# Side-chain swaps in a minibinder for a serine hydrolase

The starting design is a 66-residue minibinder that rests its second and third helices against a serine hydrolase family protein from Actinomycetes.

Target: MISRAAHQRAVIIHGFGATPQDHWFDWLADQLEADGIPTAVPALPNPLDPDPNRWEQAVAAELGTPDEHSIVVAHSLGCLTLVRYLRSLPDPWQLGTLVLVSGFLERLPALPELDGYIGDGCDVEGLQVRIRRLVVIRSDEDPFVPPALTDHVADLLGVPVRVVPGAGHFLASDGITAVPAVYEAITG

Starting design: ERTIAEYIEEFKRMGFADDQIRLAIILFLRAERHGHHGGHSHDLDDIFERLKAIFTESQRRAARRQ

Modelled complex:
Amino acid sequence: MISRAAHQRAVIIHGFGATPQDHWFDWLADQLEADGIPTAVPALPNPLDPDPNRWEQAVAAELGTPDEHSIVVAHSLGCLTLVRYLRSLPDPWQLGTLVLVSGFLERLPALPELDGYIGDGCDVEGLQVRIRRLVVIRSDEDPFVPPALTDHVADLLGVPVRVVPGAGHFLASDGITAVPAVYEAITG
Amino acid sequence: ERTIAEYIEEFKRMGFADDQIRLAIILFLRAERHGHHGGHSHDLDDIFERLKAIFTESQRRAARRQ
């Protein structure tokens, strides 16, 4: 069966306070597995009080050195963690697909508790040249991440933003337990 | 002066979802761990009002579906 994507693999990186079974992560993993893409959703350590170094180490353990067959989807604070990890990698590397959902690189007025984690964010200059397919997704309104902050991530990475109306912060409490837009960003 | 349990019960009475309640618990406990310097109940009230506004707006958006 040629639809089994040889050597493709996916990693889904959750955000603050989440588990791998929250929101839409299991749904997306199930869709990708049905397409023959082995998919991991690592449980990042101490998600209620995260440490940037330990989170980056967990991403490193799961993702390793990516290649053109690697797919990564990250949500919220997980986006910052992921781009920090990618920024730390020695050249050369390639990443097949990166989807950033409700990402930010700046402190959040709604969650000052995260200021220590966020710090000065991440310098993502030049990162997009290593990524074959890069998609930034947000809702039209997000009570935690002002849309302008995700727009700024997309601008720095040189890609347009894709907007999913009515998705809030892409949480189960926002009604989001499936993410067709994210799946289509990967497979389309 | 309300306790964390009393704040959480109030959120539950408002009908907020499990992941919203979990976030509230996280932020309240962090405030206790980090807020030993006499601002304890003020910090919890500030967190409560901030989250109440956010969660209530999330409910409103769900109800306004087009």
């Amino acid at each position: 069966m040629i639809s089994r994507a040889a050597h493709q693999r996916a990693v889904i990186i959750h955000g603050f306070g989440a588990t791998p079974q929250d929101h839409w992560f299991d749904w997306l993993a199930d869709q990708l597995e049905a397409d023959g893409i082995p998919t991991a959703v690592p449980a990042l350590p101490n998600p209620l009080d995260p440490d940037p170094n330990r989170w980056e180490q967990a991403v490193a353990a799961e993702l390793g050195t990516p290649d053109e067959h690697s797919i990564v989807v990250a949500h919220s604070l997980g986006c910052l963690t992921l781009v920090r990890y990618l920024r730390s990698l020695p050249d050369p590397w390639q990443l097949g697909t990166l989807v950033l959902v409700s990402g930010f690189l700046e402190r959040l007025p709604a969650l000052p508790e995260l200021d220590g984690y966020i710090g000065d964010g991440c310098d993502v200059e030049g990162l997009q040249v290593r990524i074959r397919r890069l998609v930034v997704i947000r809702s039209d309104e997000d009570p935690f991440v002002p849309p302008a902050l995700t727009d700024h991530v997309a601008d720095l990475l040189g890609v347009p933003v894709r907007v999913v109306p009515g998705a809030g912060h892409f949480l189960a409490s926002d009604g989001i337990t499936a993410v067709p837009a994210v799946y289509e960003a990967i497979t389309g | 002066e309300r306790t964390i349990a009393e704040y959480i019960e109030e959120f539950k009475r408002m009908g907020f979802a499990d992941d919203q309640i979990r976030l509230a618990i996280i932020l309240f406990l962090r405030a206790e761990r980090h807020g030993h310097h006499g601002g304890h109940s003020h910090d919890l009230d500030d967190i409560f009002e901030r989250l109440k506004a956010i969660f209530t707006e999330s409910q409103r958006r769900a109800a306004r579906r087009q």

On binder helix 2, Leu23, Ile26 and Leu27 gather around target Phe16, flanked by polar contacts. On helix 3, binder Arg50 pairs with target Glu113, and binder Ile54 lies against target Pro143 and Phe144. All structures and binding outcomes here are computed predictions, not measurements. Each mutant is made from the current lead, initially this design.

## Mutant 1

Problem: Binder Leu23 contacts target Phe16 and Phe144, and binder Arg33 forms a salt bridge with target Asp49. What do L23K and R33Y do?

Solution: The mutant is a far poorer predicted binder and is dropped. It cannot be placed reliably on the target. Burying a charge between aromatic rings is a plausible cause, though neither swap is tested alone.

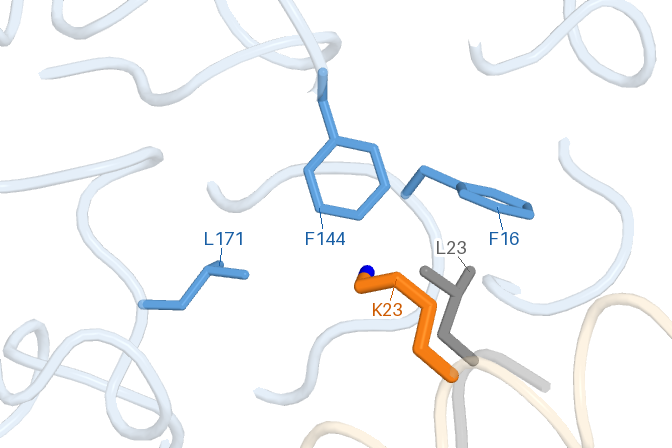
L23K near target Phe16, Phe144 and Leu171, with the old side chain gray, the new one orange and target residues blue. Each close-up shows one of several predicted models, with close polar atoms joined by dashes; the text goes by what most predictions agree on, which may be fewer bonds.

## Mutant 2

Problem: Binder Arg22 pairs with target Asp22 and hydrogen-bonds to the target's Gly17 backbone. How does R22G fare?

Solution: Predicted binding is about the same, so the lead stays. Glycine keeps neither contact, suggesting that they add little net stability.

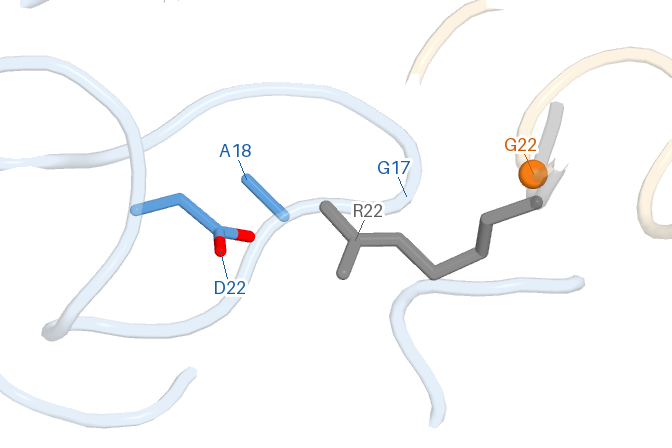
R22G beside target Gly17, Ala18 and Asp22.

## Mutant 3

Problem: Binder Arg30 pairs with target Asp49 and hydrogen-bonds to the target's Glu113 backbone; binder Gly35 has no lasting contact. What follows from R30M and G35S?

Solution: The swaps are predicted to stabilize the complex, and this mutant becomes the current lead. Met30 meets target Phe16 and Glu113, while Ser35 stays free. Binder Leu27 gains target Leu111, and binder Leu29 and Arg33 reach target Leu48. Broader nonpolar packing probably helps, although the swaps' effects are not separated.

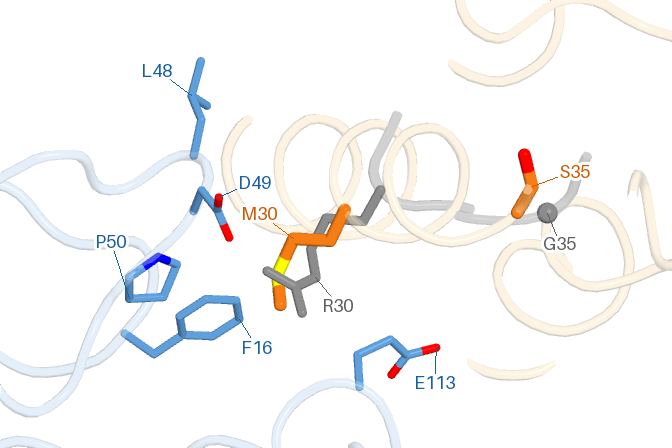
R30M and G35S with target Phe16, Leu48, Asp49, Pro50 and Glu113.

## Mutant 4

Problem: Binder Asp19 touches target His23 and hydrogen-bonds to the side chain and backbone of target Ser173. Binder Leu27 contacts target Phe16, Leu111 and Glu113. What about D19N with L27V?

Solution: The pair is predicted to weaken binding and is discarded. Asn19 lacks the backbone bond, and the shorter Val27 misses target Leu111. Either loss could matter.

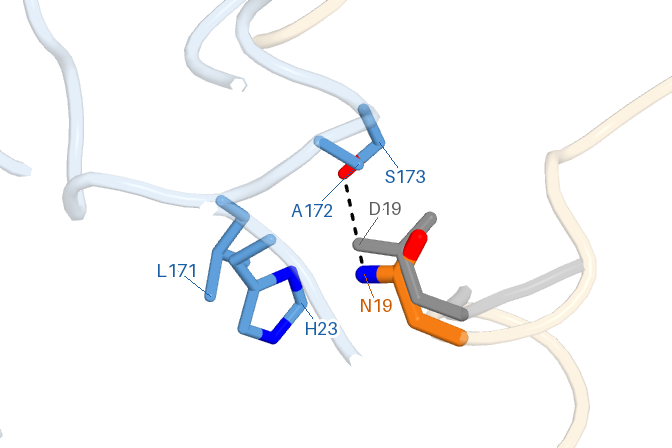
D19N with target His23, Leu171, Ala172 and Ser173.

## Mutant 5

Problem: Binder Ile54 rests on target Pro143 and Phe144, and binder Arg65 hydrogen-bonds to the target's Asp174 backbone. What do I54M and R65M bring?

Solution: They are predicted to destabilize the complex, so neither is kept. Met54 adds target Ala110, Met65 trades the hydrogen bond for contact with target Gly166, and binder Arg61 leaves target Glu141. The losses may outweigh the added packing.

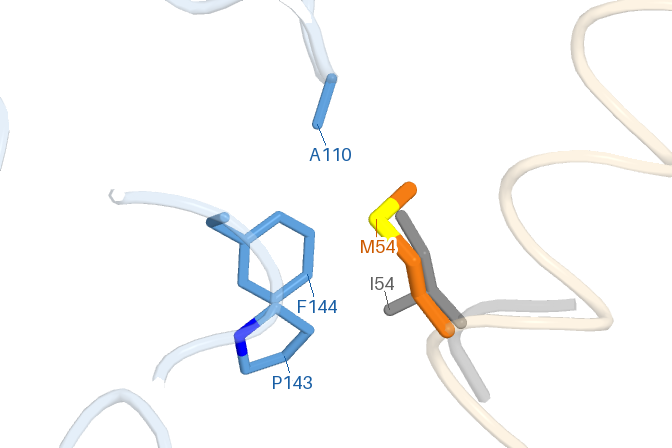
I54M against target Ala110, Pro143 and Phe144.

## Mutant 6

Problem: Binder Asp46, on helix 3, has no persistent target contact. Does D46A matter?

Solution: Predicted binding hardly moves, and the lead stands. Ala46 makes no lasting contact either, which likely explains the tolerance.

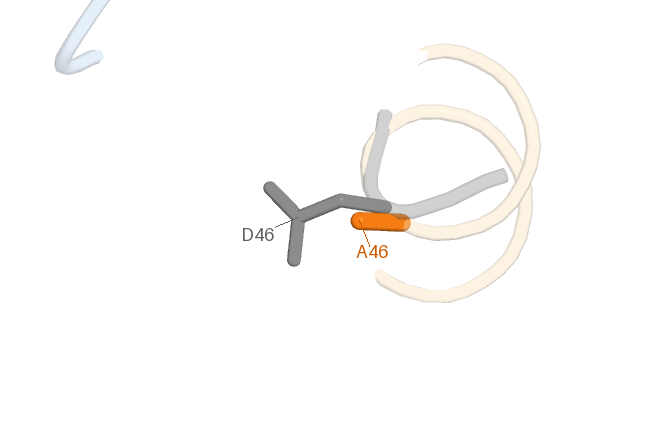
D46A, with no target residue close enough to draw.

## Mutant 7

Problem: Neither Glu1 at the binder's tip nor Thr56 on its third helix engages the target. What happens with E1M and T56A?

Solution: This is a comparable predicted binder, and the lead is unchanged. Both new residues remain outside the interface.

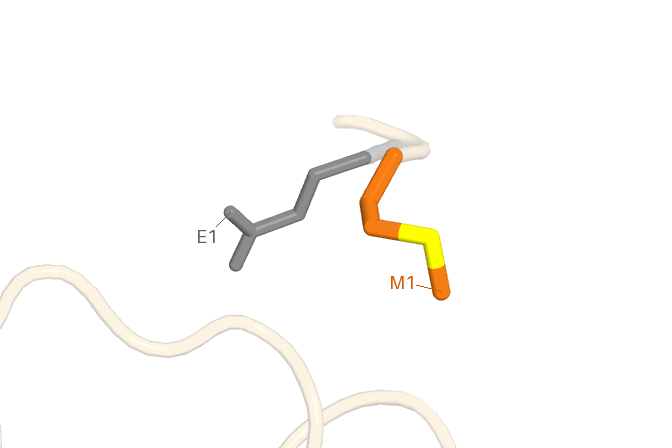
E1M, with no target residue in drawing range.

## Mutant 8

Problem: Binder Gln20 touches target Ser173. Binder Arg50 lies against target Ala110 and Pro112, hydrogen-bonds to the former's backbone and pairs with target Glu113. How do Q20T and R50K fare?

Solution: They are predicted to weaken binding greatly and are rejected. No dependable pose emerges. Lysine keeps the charge but may not reproduce arginine's branched hydrogen bonding; the shorter Thr20 could also be responsible.

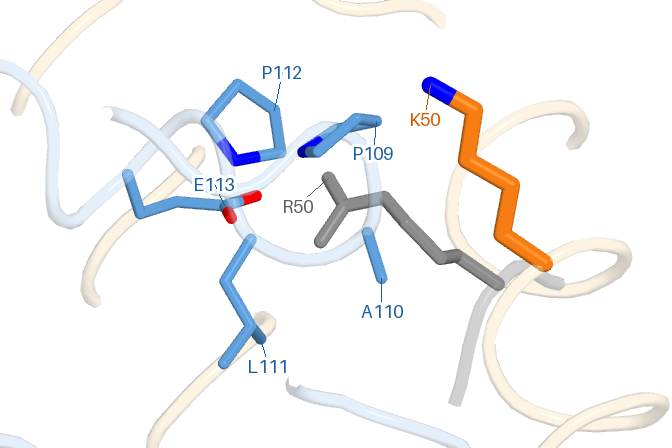
R50K beside target Pro109, Ala110, Leu111, Pro112 and Glu113.

## Mutant 9

Problem: Binder Ile26, on helix 2, contacts target Phe16, Gly17, Pro47 and Leu48. What does I26G do?

Solution: The mutant is a better predicted binder and becomes the current lead. Gly26 only grazes target Phe16 and Leu48. Binder Ile25 takes over target Leu48 from binder Leu29 and Arg33, and binder Met30 gains target Asp49 and Leu114. Removing bulk may let the helix settle more comfortably.

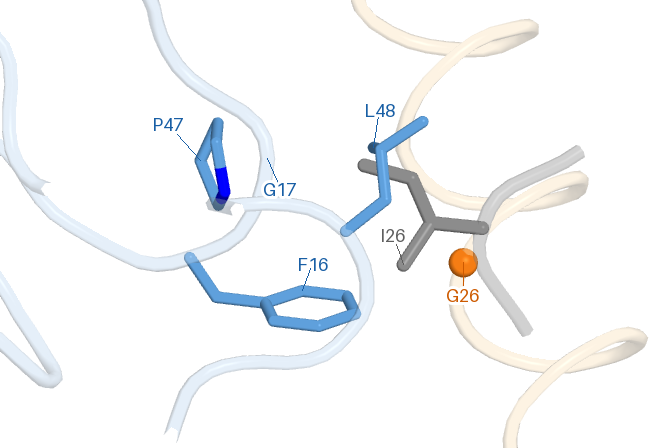
I26G facing target Phe16, Gly17, Pro47 and Leu48.

## Mutant 10

Problem: In the current lead, Asp19 hydrogen-bonds to target His23, Ala172 and Ser173, while binder Phe55 brushes target Phe144. What comes of D19S and F55L?

Solution: The swaps are predicted to destabilize the complex and are dropped. Ser19 merely skims target His23, binder Ala17 loses target Ser173, and Leu55 keeps the faint contact. The lost hydrogen bonds are the likelier cause, echoing mutant 4.

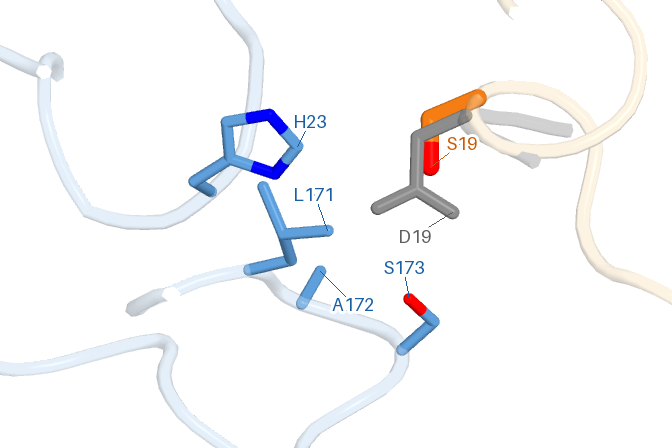
D19S near target His23, Leu171, Ala172 and Ser173.

## Mutant 11

Problem: Binder Met30 sits among target Phe16, Asp49, Glu113 and Leu114. How does M30H compare?

Solution: Predicted binding is similar, so methionine stays. His30 touches only target Glu113, but hydrogen-bonds to its backbone, perhaps offsetting the lost packing.

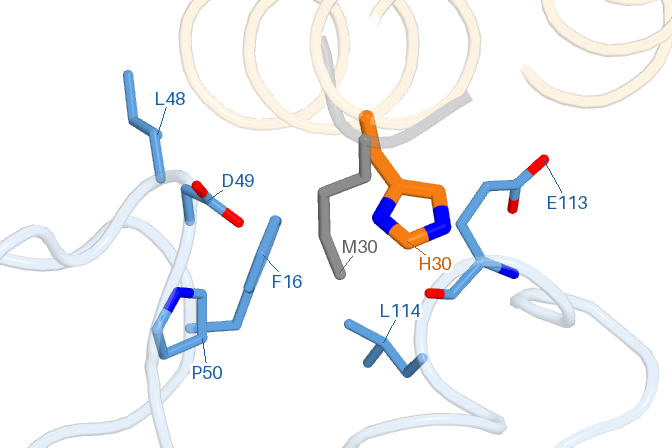
M30H among target Phe16, Leu48, Asp49, Pro50, Glu113 and Leu114.

## Mutant 12

Problem: Binder Ile54 covers target Pro143 and Phe144, and binder Phe55 grazes the latter. What is the effect of I54A with F55V?

Solution: The result is a poorer predicted binder, which is set aside. Ala54 retains only target Phe144, Val55 loses touch, and binder Arg50 and Arg65 each give up a contact. Thinner packing may loosen helix 3, though either swap could contribute.

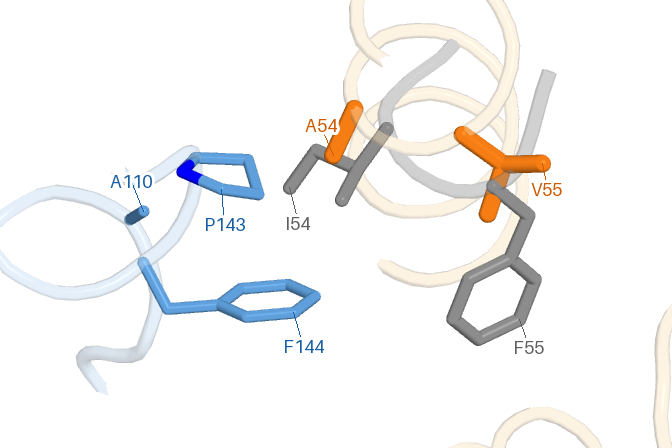
I54A and F55V with target Ala110, Pro143 and Phe144.

## Mutant 13

Problem: Binder Arg33 forms a salt bridge with target Asp49, while Gly38, in a binder loop, has no regular partner. What do R33G and G38P change?

Solution: Predicted stability stays about level, and the lead holds. Neither new residue engages the target, so the salt bridge appears dispensable.

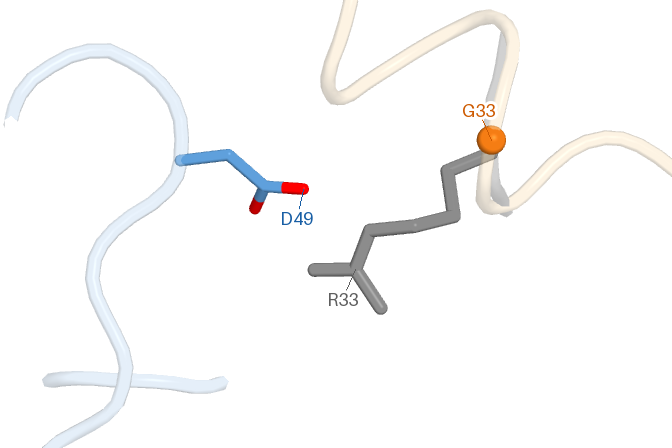
R33G opposite target Asp49.

## Mutant 14

Problem: Binder Gly26 lightly touches target Phe16 and Leu48, and binder Met30 contacts target Phe16, Asp49, Glu113 and Leu114. What happens with G26I and M30L?

Solution: The pair is predicted to destabilize the complex severely and is discarded. Ile26 meets target Phe16, Pro47 and Leu48, and Leu30 meets target Phe16 and Pro50. Binder Ala17 and Asp19 lose their packing against target Ser173, suggesting that the helix is displaced.

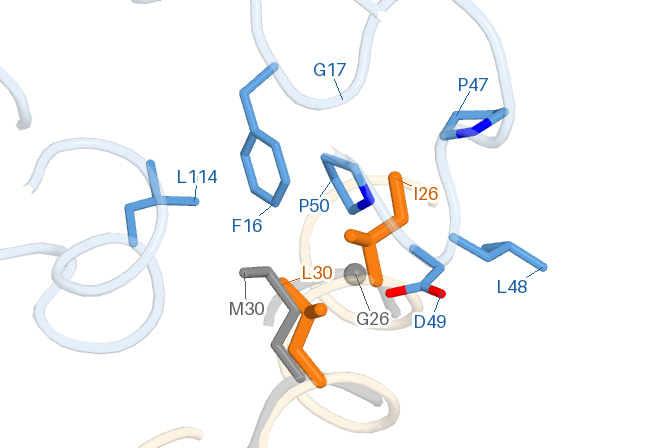
M30L and G26I with target Phe16, Gly17, Pro47, Leu48, Asp49, Pro50 and Leu114.

## Mutant 15

Problem: Binder Met30 still lies against target Phe16, Asp49, Glu113 and Leu114. What does M30L do alone?

Solution: It makes little difference to predicted binding and is not adopted. Leu30 keeps all those partners except Leu114. This implicates binder Ile26, alone or combined with leucine, in the previous result.

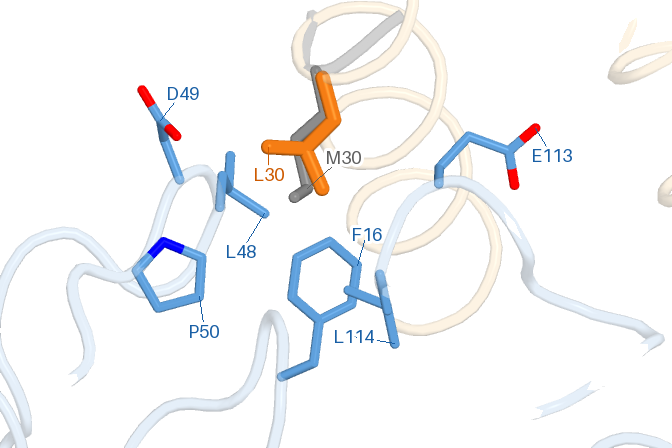
M30L among target Phe16, Leu48, Asp49, Pro50, Glu113 and Leu114.

## Mutant 16

Problem: Binder Arg33 pairs with target Asp49, and binder Ala62 just reaches target Ser173 and Asp174. How do R33E and A62M fare?

Solution: The mutant is a roughly equal predicted binder, leaving the lead in place. Glu33 puts a like charge near target Asp49, while Met62 rests on target Asp174 and Gly175. The effects may be small or may cancel.

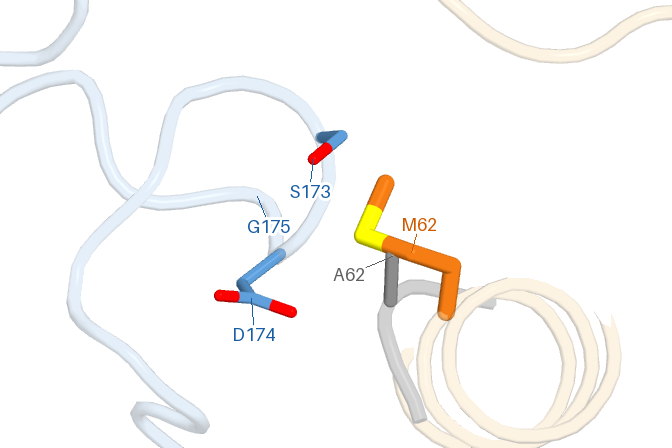
A62M beside target Ser173, Asp174 and Gly175.

## Mutant 17

Problem: Binder Ile54 contacts target Pro143 and Phe144, and binder Ser58 skims target Pro143, Ser173 and Asp174. What follows from I54P and S58A?

Solution: The swaps are predicted to strengthen binding, making this the current lead. Pro54 keeps both partners, Ala58 settles against target Asp174, and binder Arg61 gains target Gly166, Ala167 and Gly168. Proline often bends helices and may redirect this one toward that loop, but neither swap can be credited alone.

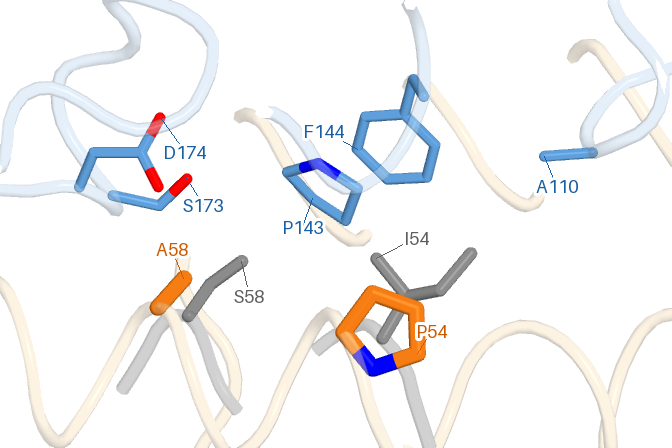
I54P and S58A with target Ala110, Pro143, Phe144, Ser173 and Asp174.

## Mutant 18

Problem: Binder Ala17 touches target Ser173, and binder Arg22 bonds with target Gly17 and Asp22. What do A17H and R22Y do?

Solution: Predicted binding is essentially unchanged, and neither is kept. Binder His17 and Asp19 gain target Ala172, while Tyr22 only brushes target Gly17 and Leu48. As in mutant 2, the arginine seems optional.

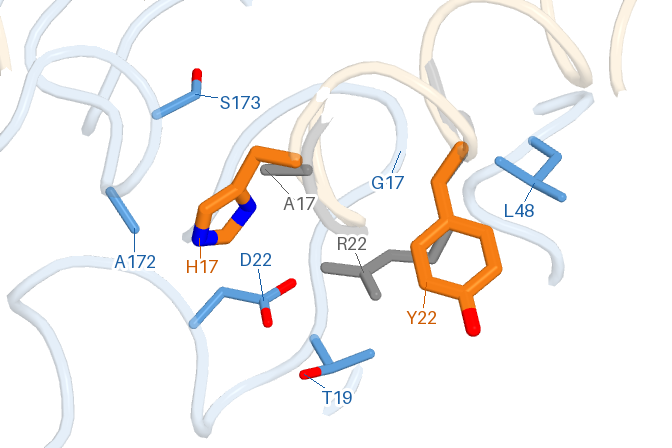
R22Y and A17H with target Gly17, Thr19, Asp22, Leu48, Ala172 and Ser173.

## What this target wants

The best design is mutant 17, carrying I26G, R30M, G35S, I54P and S58A. It is a far better predicted binder than the start, with a confidently modelled interface.

Final design: ERTIAEYIEEFKRMGFADDQIRLAIGLFLMAERHSHHGGHSHDLDDIFERLKAPFTEAQRRAARRQ

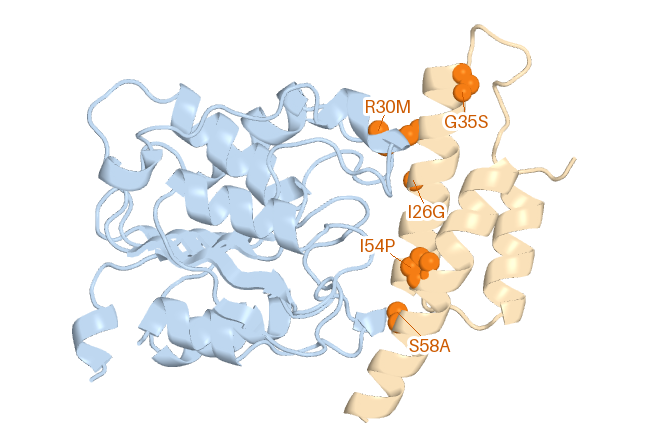
The final complex, with the target pale blue, the binder pale orange and side chains that differ from the start as orange spheres.

On binder helix 2, the predictions favor nonpolar Leu23, Leu27 and Met30 around target Phe16, with leucine or histidine also tolerated at 30. Glycine is preferred to isoleucine at 26, the only gain traced to a single swap. Binder Asp19 appears to anchor this helix through hydrogen bonds to target Ser173.

On helix 3, they favor binder Arg50 against target Ala110 and Glu113, and Pro54 together with Ala58. That combination covers target Pro143 and Phe144, with binder Arg61 and Arg65 lying along the target stretch from Gly166 to Ile176.

The salt bridges from binder positions 22 and 33 seem expendable. The predictions argue against bulk at 26 and, less certainly because the swaps come in pairs, against lysine at 23 or 50, threonine at 20, valine at 27, methionine or alanine at 54, and replacing Asp19 or Arg65.